Interviewer: How does a small binder hold on to a surface where aromatic and aliphatic side chains lie among glutamines and arginines? That is the problem posed by this ArnR1-like winged helix-turn-helix domain-containing protein from an Anaerolineae bacterium.

The target sequence is MKSKLRRYLQNKKIDSLQKLQFLLFLYKNPSLKGTLHELAQRTYFGDTSLLSKILAELHSVGLIEEADQSYQLCTKSGAKAYLKGLARLFDDPLIRQKLLQVIPKQVAVPVMAY

The starting 69-residue minibinder is SSLSYRLFALRQDRQWFREDMAAYRRQKREFRKNKGKLSKEEQRRLWREIQDFRRNSRRIFINGVRALL

Predicted structure:
Amino acid sequence: MKSKLRRYLQNKKIDSLQKLQFLLFLYKNPSLKGTLHELAQRTYFGDTSLLSKILAELHSVGLIEEADQSYQLCTKSGAKAYLKGLARLFDDPLIRQKLLQVIPKQVAVPVMAY
Amino acid sequence: SSLSYRLFALRQDRQWFREDMAAYRRQKREFRKNKGKLSKEEQRRLWREIQDFRRNSRRIFINGVRALL
């Protein structure tokens, strides 16, 4: 089970709790889109430097699309299926606990210390 | 590092803990319903796993609060 879950996260480089939390928030709010600053306000990410890094990384793996400085969840069927699967895994508390155990811990930042 | 992120993370941490406690209660109910079909060794192992789930839920919640305060 854990090796399957680890591989699922690794396929889209979901290597931090912050990325995971951001993705799940957007999935629950699929009409949400906007510029970096608009998204920082709507998602409670006040640190635009951190959010910019998250957006760039998620764009590089095909989960976020960008057009005219506006970001949103990618609407292609592959990205949609991946996000639906991730959200379903997090709806099960037993699986969620295992997923949180396989996310790499950050060495220096306490926010990611689970 | 902003206050907005800390509030979002605390709310999510609290919500996950509430969901975990509901799942813990369901696991206990199913254990009590079905334990007659299990050996004593299987009962002890399963009960320990259910208690480990609760303990892990508390640890994740407390650590999440500490990391944000």

Designer: It must cover oily patches while giving the polar groups partners. Every structure and binding outcome here is computed from a model, not measured.

Interviewer: What do the binder mutations S4->L and R11->L do?

Designer: Predicted binding is essentially unchanged. In the opening loop, S4 lies against target Y44, whereas leucine meets target F25 in a shifted pose, trading one aromatic neighbor for another. Position 11, in the first helix, makes no lasting contact either way.

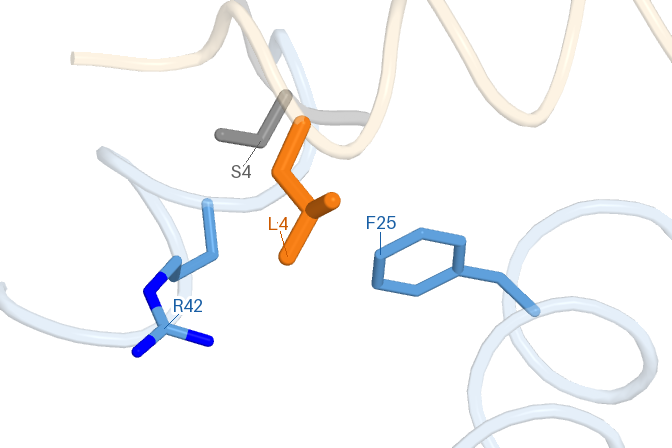
S4->L with target F25 and R42; close-ups show old side chains gray, new ones orange and target residues blue. Dashes in these pictures mark polar contacts in a single prediction; only those that persist from model to model count as bonds in the text.

Interviewer: And Q12->N with G64->Y?

Designer: The prediction stays about level, so the starting design remains the current lead. The shorter asparagine loses the hydrogen bond to target Q21, while tyrosine on the second helix reaches target L17 and L100. The pose moves, and loss and gain may cancel.

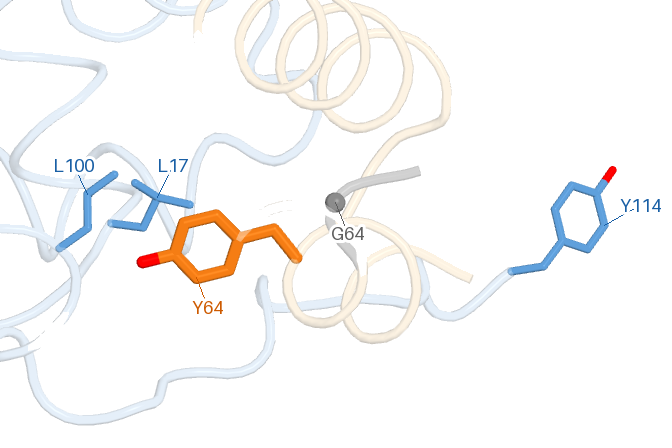
G64->Y with target L17, L100 and Y114.

Interviewer: What about F8->L, N56->D and I60->V?

Designer: This variant is predicted to bind much worse. F8 normally rests against target Q21 and F25, and N56 and I60 against target Q97. Smaller hydrophobic groups and a new charge could each weaken that fit, but the model finds no reliable placement to examine.

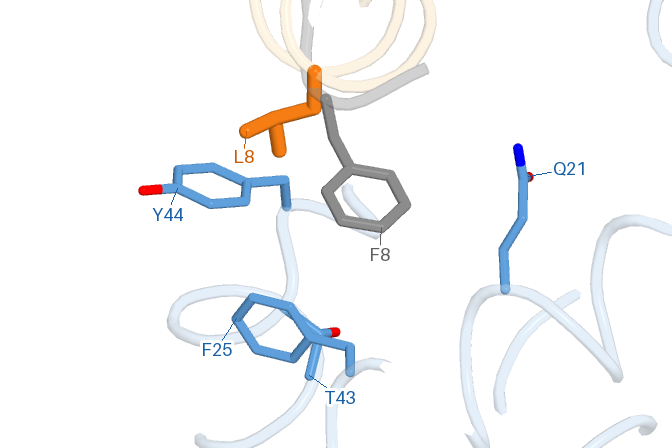
F8->L with target Q21, F25, T43 and Y44.

Interviewer: How do S2->L, S4->I and F53->N fare?

Designer: They come out far behind in the prediction, with no trustworthy pose. Leucine lacks the hydroxyl that lets S2 hydrogen-bond to the backbone of target G46, and isoleucine adds bulk by target Y44. On the second helix, a small amide replaces the ring covering target P93, L94 and Q97.

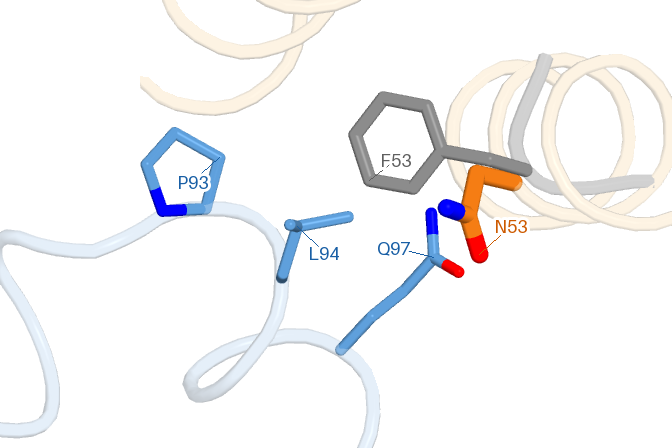
F53->N with target P93, L94 and Q97.

Interviewer: Suppose the mutations are D20->Y and A67->G.

Designer: Predicted binding is greatly reduced, and docking is uncertain. Tyrosine cannot keep D20's salt bridge to target R96. Glycine removes the methyl group touching target V111 and may loosen the second helix. Either could matter.

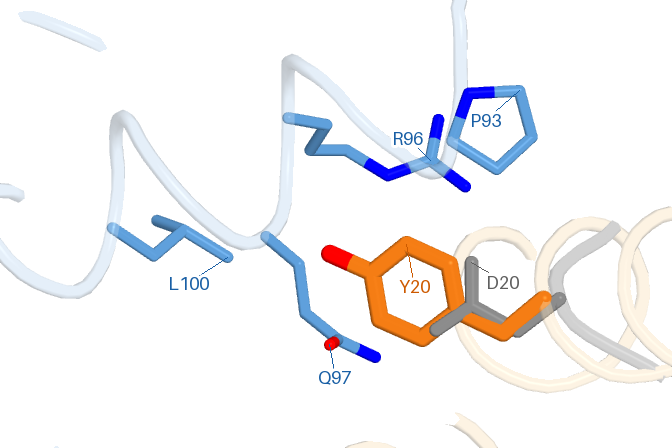
D20->Y with target P93, R96, Q97 and L100.

Interviewer: What happens with F8->W, F53->A and A67->I?

Designer: The variant is much less likely to bind, by the model, which cannot place it convincingly. The side chains facing target F25 and V111 grow, while the ring over target P93 and L94 disappears. Their effects cannot be separated.

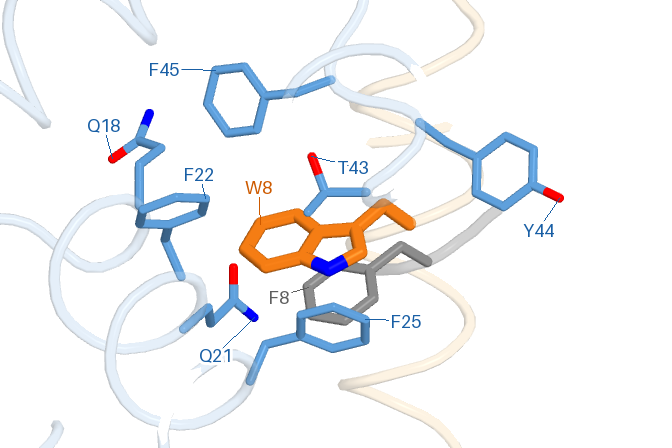
F8->W with target residues including Q21, F22, F25 and F45.

Interviewer: And E19->D, Q27->N and F53->Q?

Designer: Together they are expected to hurt, and the pose is unresolved. Aspartate keeps E19's charge but has less reach toward target R96. Q27 only grazes target L94, while glutamine at 53 is probably a poor substitute for a nonpolar ring.

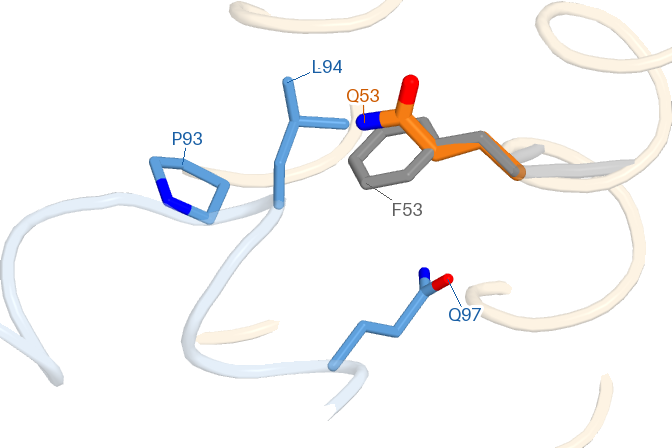
F53->Q with target P93, L94 and Q97.

Interviewer: What of D13->F, A23->M and F53->K?

Designer: That combination is predicted to bind far worse, without a dependable pose. D13 has no regular target partner, methionine may crowd A23's contact with target P93, and lysine brings charge to an oily patch. Every replacement of F53 accompanies a predicted loss, suggesting the ring matters, though none changes it alone.

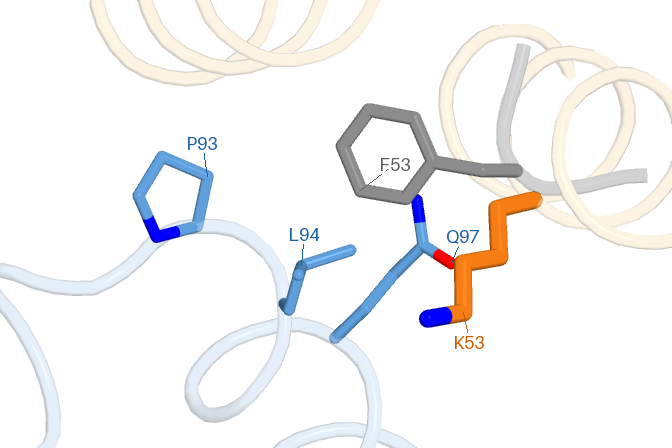
F53->K with target P93, L94 and Q97.

Interviewer: How about E19->A, D20->Q and S57->A?

Designer: Predicted binding falls sharply, leaving no credible arrangement. The variant removes the acids paired with target R96 and the hydroxyl bonded to target Q97. That suggests these polar links matter collectively.

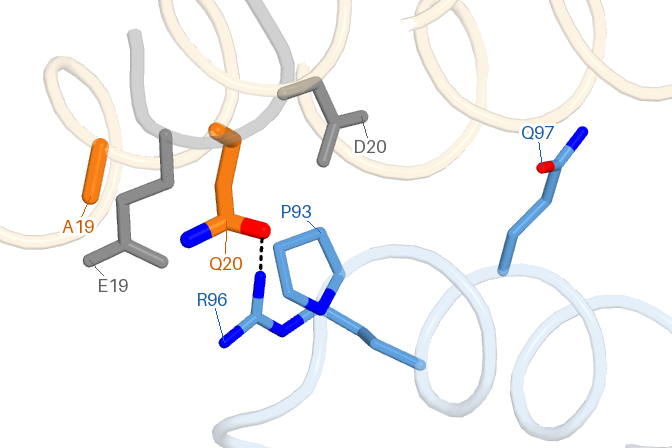
E19->A and D20->Q with target P93, R96 and Q97.

Interviewer: What follows from S1->R, S4->N and R58->E?

Designer: This variant comes out far ahead in the prediction and becomes the current lead. N4 still lies against target Y44, and neither position 1 nor 58 holds a target contact, before or after. The pose shifts, however. Binder Y5 gives up its backbone bond with target Y44 for one with T43 and settles against Q21, F22 and F25. Binder F8 leaves Q21 and lies by L24, F25 and K28. Better seating of these rings may explain the gain, but no single mutation can be credited.

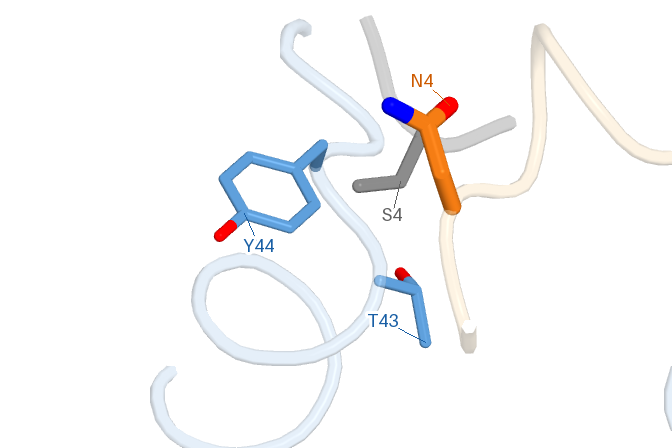
S4->N with target T43 and Y44.

Interviewer: From there, what do Y5->F and F8->W do?

Designer: Predicted binding is improved, and both carry into the current lead. F5 keeps tyrosine's contacts with target Q21, F22, F25 and F45 and the backbone bond to T43, though it no longer nestles against T43. W8 retains target L24 and F25 but leaves K28, and binder I60 gains contact with target Q97. Shedding a hydroxyl and broadening a ring may suit this largely nonpolar patch, although their shares are unknown.

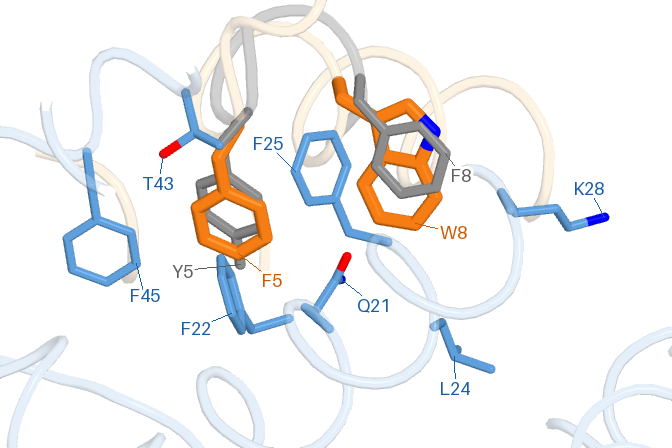
Y5->F and F8->W with target residues including F22, L24, F25 and F45.

Interviewer: And F5->I with W8->L?

Designer: The pair is expected to hurt badly. As the pose shifts, I5 leaves target Q21, F22 and F25 for the loop at Y44, F45 and G46, losing the T43 backbone bond. L8 keeps only target F25, and binder W16 also loses target L24. Hydrophobicity alone seems insufficient; ring size and flatness probably count.

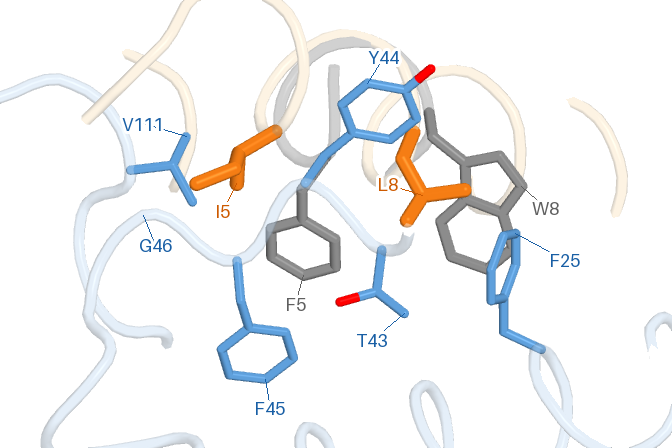
F5->I and W8->L with target residues including F25, Y44, F45 and G46.

Interviewer: What about Q27->L and R55->A?

Designer: The model sees little difference, so neither is kept. Leucine, like glutamine, merely brushes target L94, and position 55 stays unengaged. Both appear peripheral.

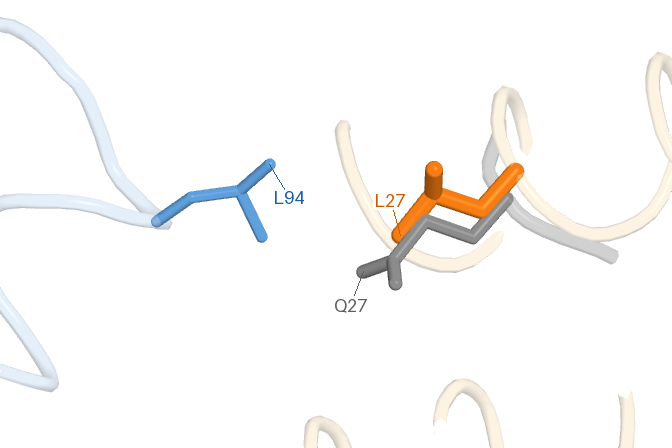
Q27->L with target L94.

Interviewer: How does Q12->H with D20->W compare?

Designer: It falls far behind in the prediction, with no settled pose. Q12 only skims target Q21 in the current lead, whereas D20 pairs with target R96. Losing that charge is the likelier cause, consistent with the tyrosine and glutamine variants at 20, though all include other mutations.

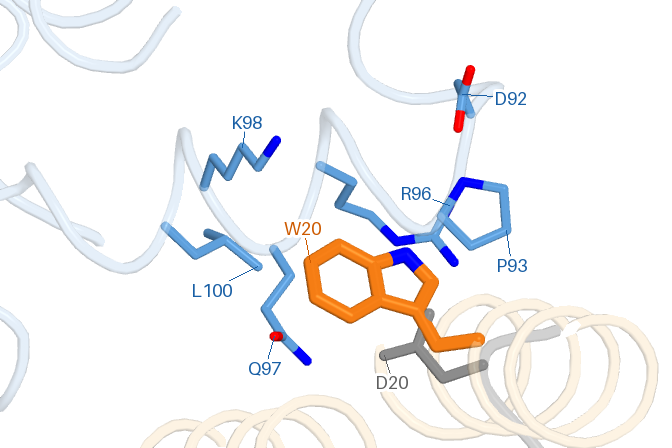
D20->W with target residues including P93, R96, Q97 and L100.

Interviewer: And W16->K with R26->W?

Designer: Binding becomes much less likely, by the model, and placement is doubtful. W16, on the first helix, spans target L24, F90, R96 and L100. A narrow, positive lysine would cover that surface poorly and could repel R96. R26 has no stable target contact, though replacing it might affect the binder itself.

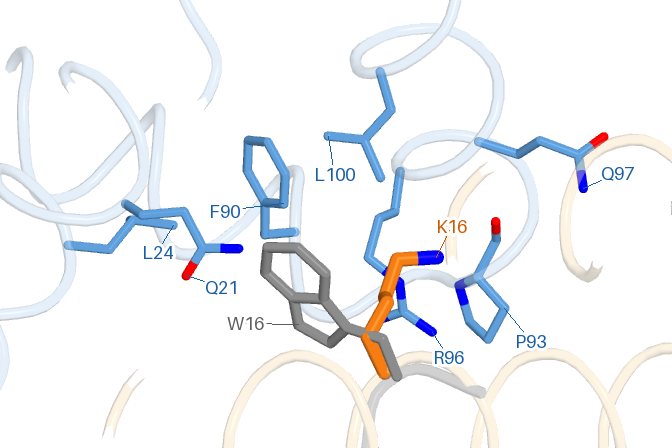
W16->K with target residues including L24, F90, R96 and L100.

Interviewer: What do R1->S and R55->A do?

Designer: Predicted binding is about the same, and the current lead stands. Neither position engages the target steadily with either side chain, although binder I60 loses contact with target Q97. R1 therefore seems unnecessary for keeping the earlier gain.

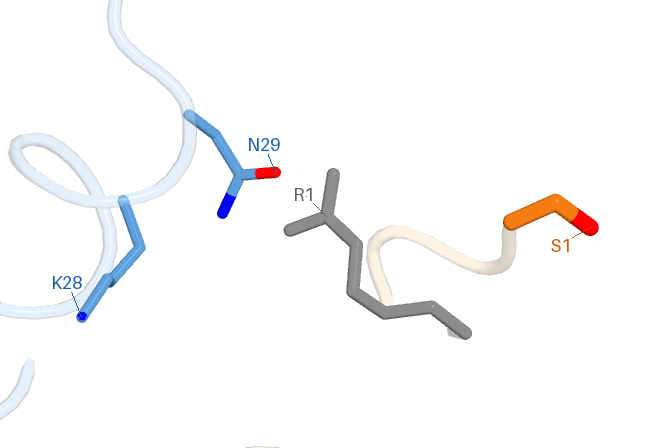
R1->S with target K28 and N29.

Interviewer: Which design is best overall?

Designer: The one combining S1->R, S4->N, Y5->F, F8->W and R58->E. It is predicted to bind much better than the start, with a confidently modeled interface.

Its sequence is RSLNFRLWALRQDRQWFREDMAAYRRQKREFRKNKGKLSKEEQRRLWREIQDFRRNSERIFINGVRALL

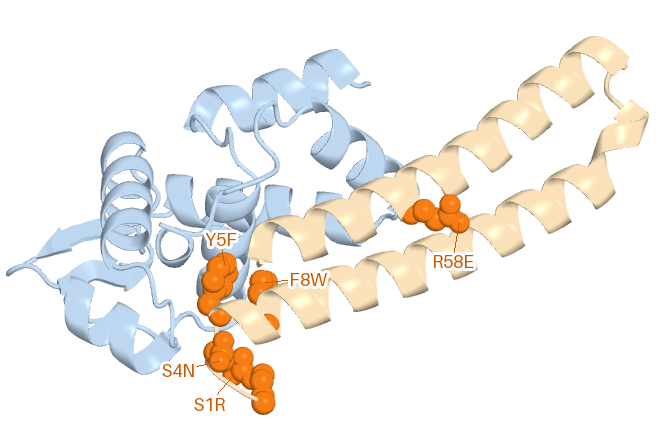
The final complex, with the target pale blue, the binder pale orange and side chains that differ from the start as orange spheres.

Interviewer: So what does this target want from a binder?

Designer: The predictions favor aromatic rings backed by well-placed polar partners. Binder F5 and W8 cover the patch around target F22, L24, F25 and F45, with N4 beside target Y44. W16 spans target L24, F90 and L100, while F53 covers target P93 and L94. Acids at binder 19 and 20 pair with target R96, and N56 and S57 hydrogen-bond to target Q97, with nonpolar I60 alongside.

Binder positions 1, 27 and 55 look tolerant. Although the evidence comes from combined mutations, the predictions argue against shrinking the rings at 5 and 8, putting small or polar side chains at 53, placing a positive charge at 16, or removing the acids facing target R96.